The starting design is a 91-residue minibinder that lays its first and fourth helices against a CHAD domain-containing protein from a Poribacteria bacterium. All structures and binding outcomes described here are computed, and none is measured.

Target sequence: METTAPKIRGISPDETLEVCARQIIVSYFHQMMSYKEGAKKGSDIEFVHQMRVTSRRLRAAMDNFAACFPEKPFKKHYKKVKSITRTLGSVRDLDVLIARFEKELDPLPESEQADTRKLIERLHQKRKNARKPMLTLFAKLEETSFERKFLTFFQGL

Starting design: MSKKEKKKKKRKKKYMTLIYKILQLIQALEEGAEISIEELEKKLFKEMEKILEKEDAKEFIKIVKKKKKKYNSPLDFANMVVKVAVKMKKE

Along the binder's first helix, Met16 rests on target Leu17, Tyr20 lies over the target loop from Ile11 to Pro13, and Leu23 meets target Ile24 and Phe65. Binder Glu30 forms a hydrogen bond with target Tyr28 and a salt bridge with target Arg57. On the fourth helix, Asn79 hydrogen-bonds to target Asn64, Val82 leans on that same residue, and Val86 sits against target Leu17 and Phe65.

Mutations are always in the binder. Each variant is made from and compared with the reference, the best design so far, which at first is the starting design.

Problem: What happens when the first helix takes Leu23 to Ala and Gln27 to Tyr?

Solution: The variant scores far below the reference, which stays. It has no reliable modelled placement, so its contacts are unknown. Alanine is too short to replace leucine against target Ile24 and Phe65, a plausible cause, though the tyrosine cannot yet be excluded.

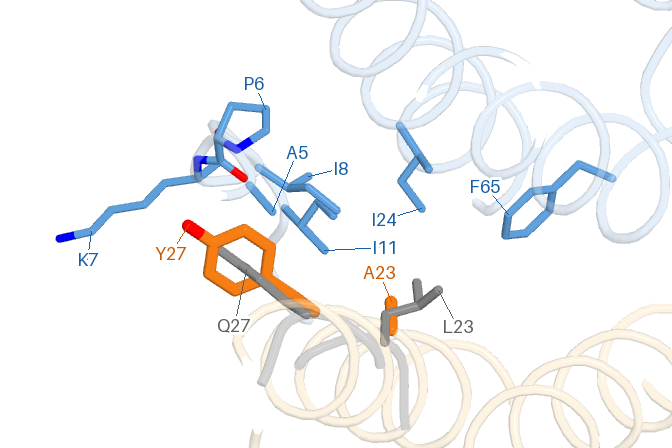
Gln27 to Tyr and Leu23 to Ala near target Ile8, Ile24 and Phe65, with old side chains gray, new ones orange and target residues blue. The close-ups each come from a single predicted structure, whose polar contacts are dashed; the text goes by what most predictions agree on, which may be fewer bonds.

Problem: How does the design fare with Tyr15 to Phe, Gln27 to Tyr and Lys90 to Leu?

Solution: It is a better predicted binder and becomes the reference, keeping all three mutations. Gln27 only grazed target Lys7 and Ile8, whereas the tyrosine settles against Ile8. Lys90 skimmed target Ala67, while leucine engages both Ala67 and Leu17. Position 15 makes no lasting contact either way. Added nonpolar contact probably helps, though the credit cannot be divided. Tyr27's presence here also points to Ala23 as the earlier trouble.

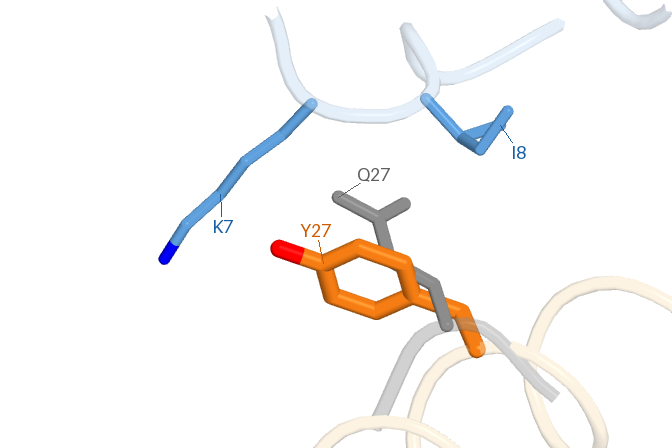
Gln27 to Tyr beside target Lys7 and Ile8.

Problem: What follows from Lys13 to Glu together with Lys83 to Arg?

Solution: This variant scores above the reference and replaces it, so both mutations carry forward. Arg83 keeps the lysine's contact with target Asp63 and Asn64 and adds a hydrogen bond to Asn64, something its broad guanidinium group is suited to. Position 13 gives up a salt bridge to target Asp14 and gains no partner. The arginine offers the more visible explanation, but neither mutation is tested alone.

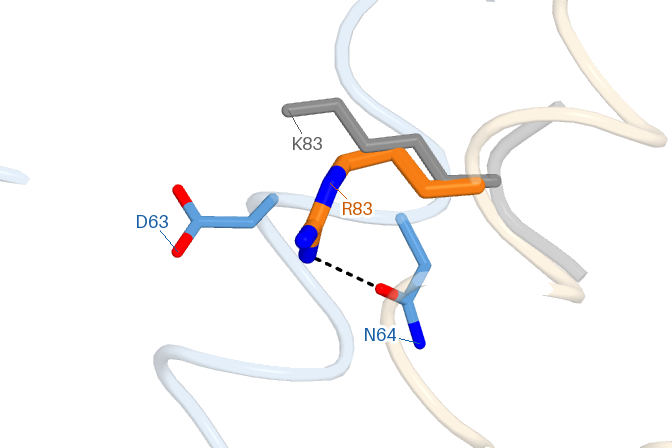
Lys83 to Arg with target Asp63 and Asn64.

Problem: Suppose the mutations are Gln24 to Asn, Arg83 to Lys and Val86 to Thr. What is the result?

Solution: Predicted binding is far poorer, and the reference stands. No dependable arrangement emerges. In the reference, Gln24 only brushes target Ile8, while Arg83 bonds to target Asn64 and Val86 covers target Leu17 and Phe65. Threonine resembles valine in shape but brings a hydroxyl, which may be costly on that nonpolar surface.

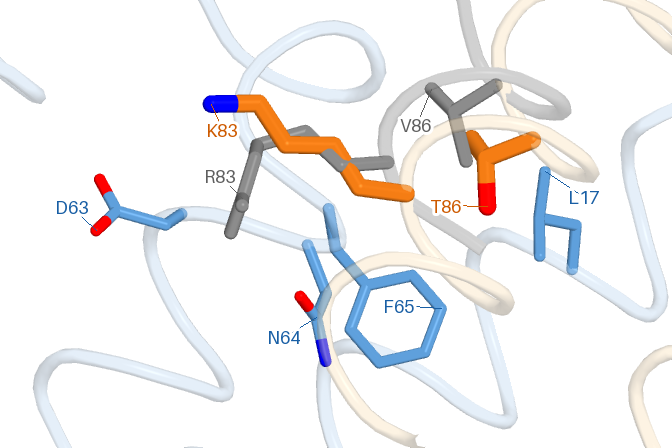
Val86 to Thr and Arg83 to Lys near target Leu17, Asp63, Asn64 and Phe65.

Problem: What does Met16 to Gly do in combination with Arg83 to Lys?

Solution: The pair scores far below the reference and is dropped. The binder shifts on the target. Met16 lay against target Leu17 and Cys20, but glycine has no side chain and only grazes target Ile11. Lys83 still touches target Asn64, without the hydrogen bond or the Asp63 contact. Both helices thus lose grip, and glycine may also loosen the first helix.

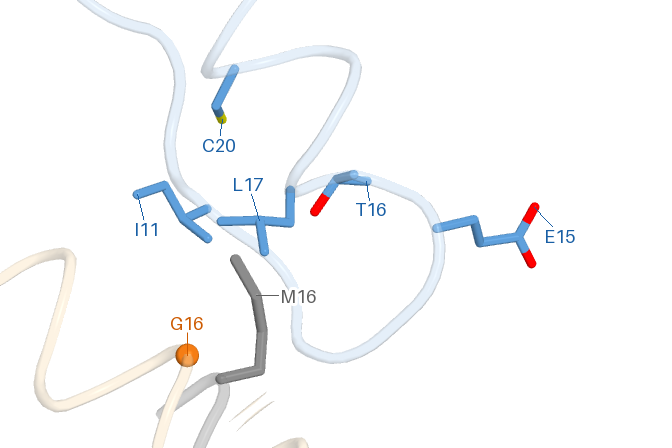
Met16 to Gly near target Ile11, Leu17 and Cys20.

Problem: How does the fourth helix respond to Val82 to Ala and Val86 to Thr?

Solution: The result is a far poorer predicted binder, and neither mutation is kept. Ala82 scarcely reaches target Asn64, on which the valine rested. Thr86 retains target Leu17 but loses Phe65. One side chain becomes smaller and the other more polar, and either could weaken this helix's fit.

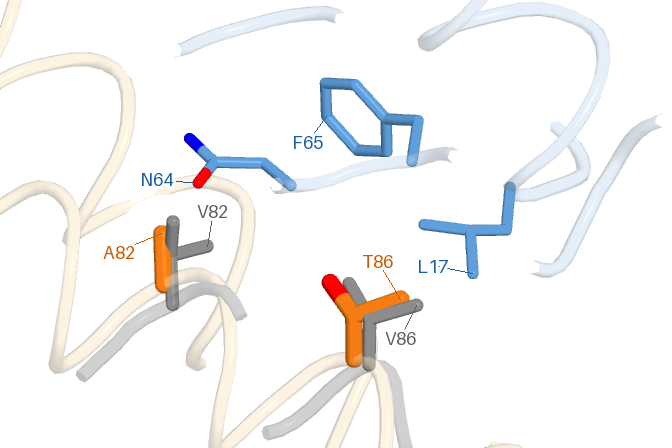
Val86 to Thr and Val82 to Ala with target Leu17, Asn64 and Phe65.

Problem: Where does a variant with Leu23 to Ala, Arg83 to Lys and Val86 to Thr land?

Solution: It scores far below the reference, which is unchanged. Its position on the target is unresolved. Leu23 and Val86 normally meet target Phe65 from different helices, so altering both may undermine a shared nonpolar patch, while Arg83's bond to target Asn64 is also at risk.

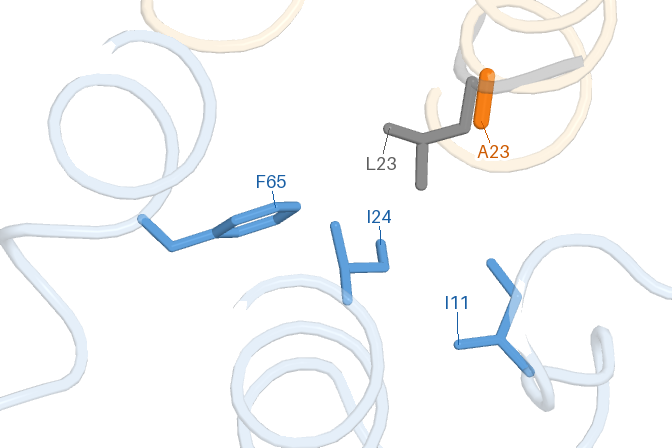
Leu23 to Ala near target Ile11, Ile24 and Phe65, with the variant laid onto the earlier design's pose.

Problem: What comes of Met16 to Gln, Gln24 to Ser and Glu30 to Tyr?

Solution: This is a far poorer predicted binder, so the reference remains. Gln16 leaves target Leu17 and Cys20 for Pro13 and a hydrogen bond to the backbone of Glu15. Ser24 loses a faint contact with target Ile8. Tyr30 lies against target Ala5, Tyr28 and Arg57 but lacks the glutamate position's hydrogen bonds to the last two. The new contacts apparently do not repay the lost ones.

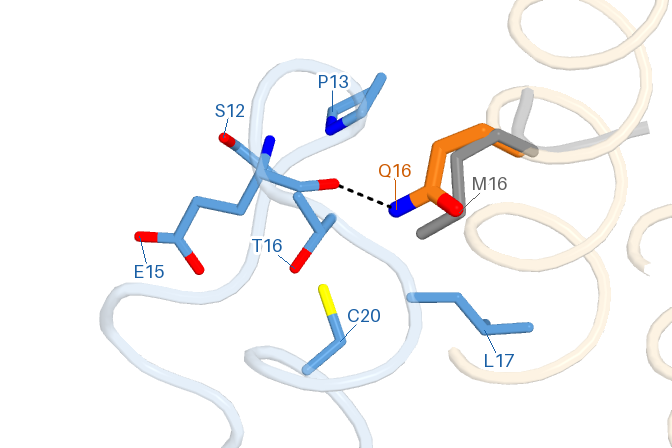
Met16 to Gln among target Pro13, Glu15, Leu17 and Cys20.

Problem: How do Glu13 to Leu and Met16 to Gly compare with the reference?

Solution: The variant scores below it and is set aside. Leu13 and Gly16 each just brush target Pro13. The methionine's contacts with target Leu17 and Cys20 disappear, and binder Ile19 also loses Leu17. Uncovering that leucine is a likely cost, although the contacts do not show why the drop is smaller than with the earlier Gly16 variant.

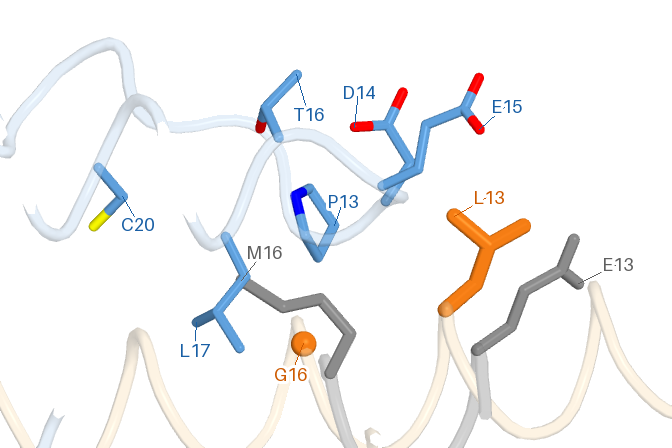
Met16 to Gly and Glu13 to Leu near target Pro13, Leu17 and Cys20.

Problem: What if Met16 to Gly comes with Gln24 to Leu and Tyr71 to Gln?

Solution: Predicted binding falls far below that of the reference, which holds. None of the new residues keeps in touch with the target, and position 71, in a binder loop, did not before. Binder Leu23 picks up target Ile11, but this seems insufficient to offset the missing methionine.

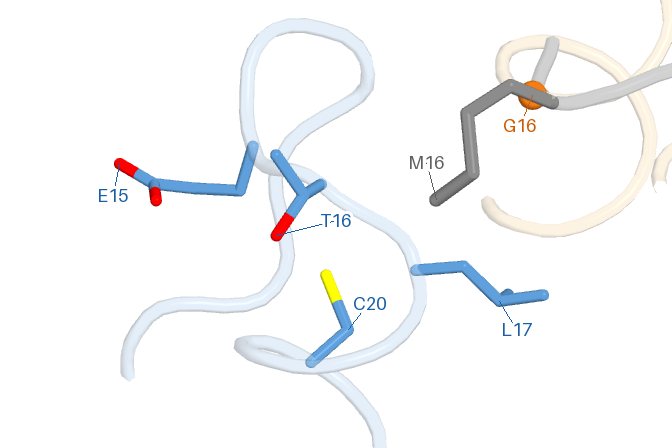
Met16 to Gly beside target Glu15, Thr16, Leu17 and Cys20.

Problem: What is the effect of Leu23 to Phe, Glu30 to Leu and Lys89 to Ala?

Solution: The variant scores far below the reference and goes no further. It cannot be placed with confidence, so the reasons are tentative. Phenylalanine may crowd target Ile24 and Phe65, leucine's side chain cannot hydrogen-bond to target Tyr28, and alanine lacks the long chain that Lys89 lays on target Leu17.

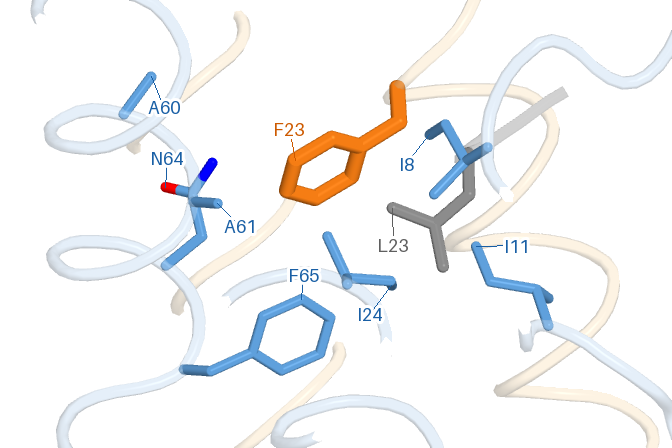
Leu23 to Phe near target Ile11, Ile24 and Phe65.

Problem: How do Leu23 to Ala and Val86 to Thr fare with no other mutation?

Solution: They give a far poorer predicted binder and are discarded. Again no trustworthy complex forms. Arg83 is present this time, so its loss is not needed to explain such a drop. Reduced nonpolar cover over target Leu17, Ile24 and Phe65 is a reasonable inference.

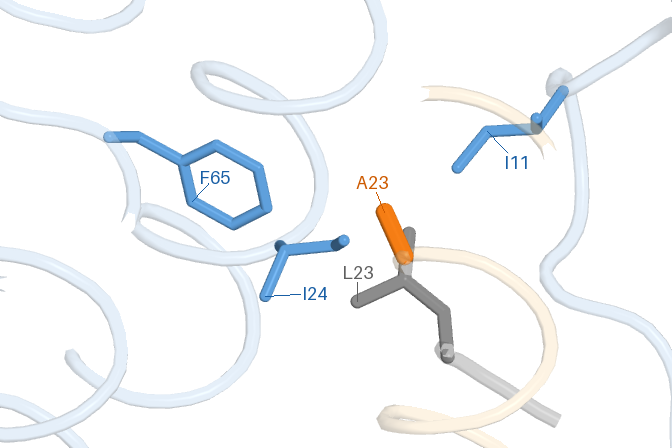
Leu23 to Ala with target Ile11, Ile24 and Phe65.

Problem: What do Tyr20 to Leu, Gln24 to Tyr and Arg83 to Ser produce?

Solution: The variant scores far below the reference, which is retained. Leu20 meets the same target residues as the tyrosine, Ile11 to Pro13, and Tyr24 only skims target Pro6 and Ile8. The clearest loss is at Ser83, which hardly reaches target Asp63 and Asn64 and makes no hydrogen bond. The smaller side chain at 20 may also contribute.

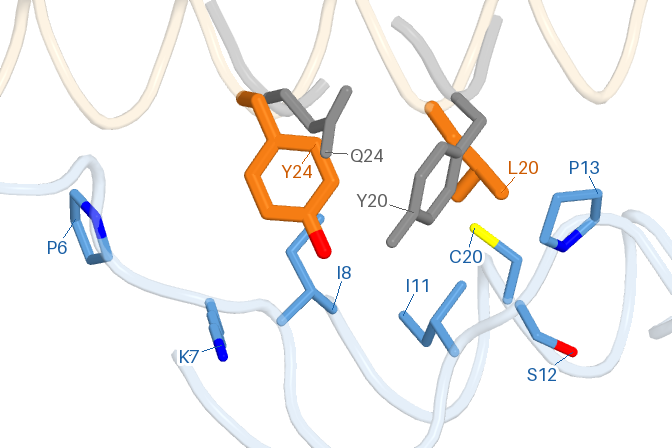
Tyr20 to Leu and Gln24 to Tyr along target Pro6, Ile8, Ile11, Ser12 and Pro13.

Problem: How does the design respond to Met16 to Ile, Tyr27 to Gln and Leu90 to Ala?

Solution: It is a poorer predicted binder, and the reference stays. The binder moves, with Ile16 meeting target Pro13 and Thr16 instead of Leu17 and Cys20. Gln27 trades target Ile8 for a hydrogen bond to the backbone of target Met1, Ala90 loses target Leu17, and Tyr20 loses target Ile11. Binder Lys9 and Lys12 reach target Pro13, and Lys12 forms a salt bridge with target Asp14. These gains seem worth less than the nonpolar contacts surrendered.

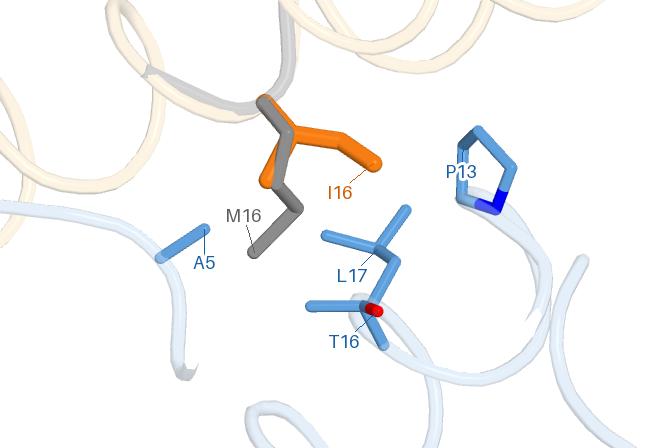
Met16 to Ile near target Pro13, Thr16 and Leu17, with the old binder laid onto the new pose.

Problem: What happens with Glu13 to Leu and Leu23 to Ala?

Solution: This pair scores far below the reference and is not adopted. The binder finds no convincing seat. Glu13 has no stable target partner to lose, which directs suspicion to the shortened side chain facing target Ile24 and Phe65, as in the other Ala23 variants.

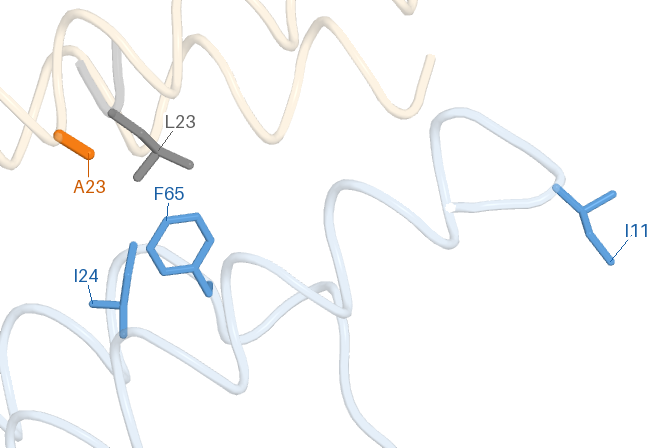
Leu23 to Ala facing target Ile11, Ile24 and Phe65.

Problem: Where do Leu23 to Ile and Glu30 to Asp leave the design?

Solution: The variant is a poorer predicted binder, leaving the reference in place. Ile23 keeps target Ile24 and Phe65 and adds Ile11. Asp30 preserves the hydrogen bonds to target Tyr28 and Arg57 and forms a salt bridge with Arg57, but no longer rests against Tyr28. These contacts do not clearly explain the decline. Both new residues favor helices less than the originals, which might matter.

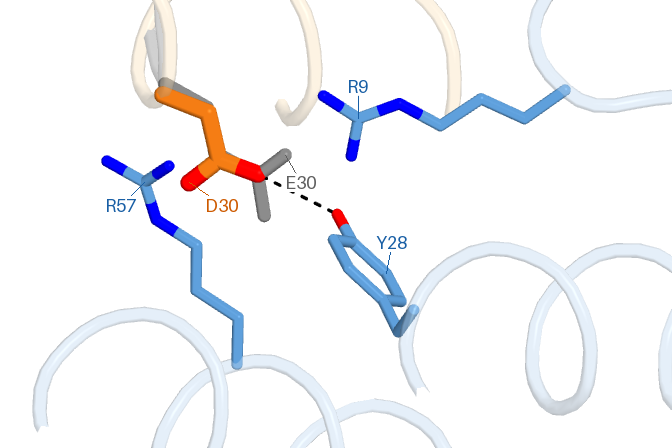
Glu30 to Asp with target Arg9, Tyr28 and Arg57.

Problem: What results from Tyr20 to Phe, Tyr27 to Arg and Arg83 to Tyr?

Solution: The variant scores far below the reference and is not kept. Its binding position is uncertain. Phe20 removes a hydroxyl beside the target loop at Ile11 to Pro13, Arg27 puts a charge where a ring met target Ile8, and Tyr83 replaces the arginine that bonded to target Asn64. Any of these could contribute.

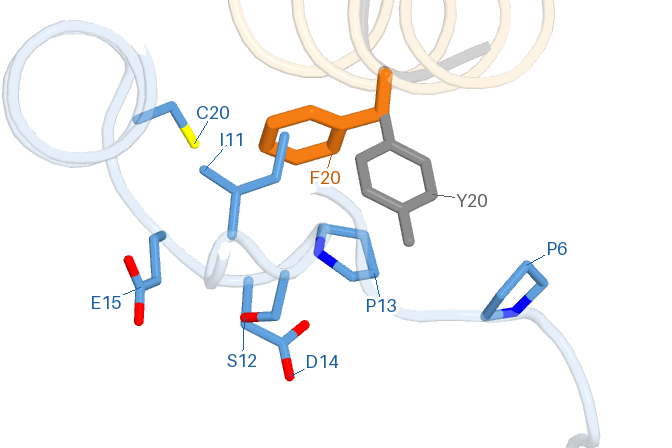
Tyr20 to Phe near target Ile11, Ser12 and Pro13, with the variant laid onto the earlier design's pose.

The best design overall carries Lys13 to Glu, Tyr15 to Phe, Gln27 to Tyr, Lys83 to Arg and Lys90 to Leu. It is a far better predicted binder than the start, with a confidently modelled interface.

Final design: MSKKEKKKKKRKEKFMTLIYKILQLIYALEEGAEISIEELEKKLFKEMEKILEKEDAKEFIKIVKKKKKKYNSPLDFANMVVRVAVKMKLE

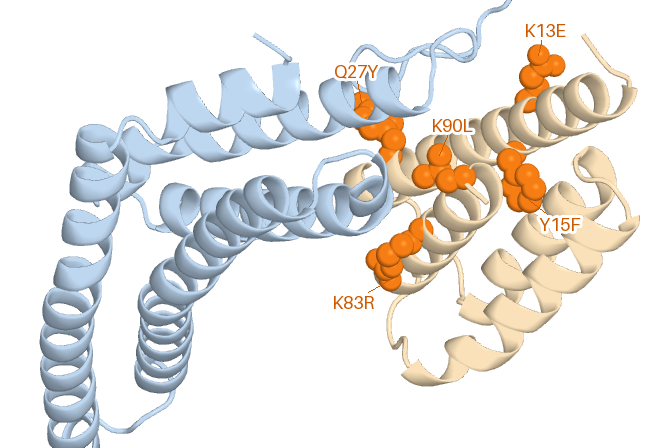
The whole final complex, with the target pale blue, the binder pale orange and the side chains that differ from the start as orange spheres.

For this target, the predictions favor nonpolar cover from both helices, though every inference rests on combined mutations. Binder Leu23 and Val86 meet at target Phe65, with Leu23 also covering Ile24. Binder Met16, Ile19, Val86, Leu90 and the chain of Lys89 gather around target Leu17. Tyrosines at 20 and 27 suit the target loop from Ile8 to Pro13.

At the polar sites, the predictions favor binder Glu30 against target Tyr28 and Arg57, and a long hydrogen-bonding arginine at 83, joining Asn79 and Val82 at target Asn64. They disfavor designs that shrink Met16, Leu23 or Val82, put a hydroxyl at 86, or replace Glu30 or Arg83. New contacts at the margins are not predicted to make up for disturbing these positions.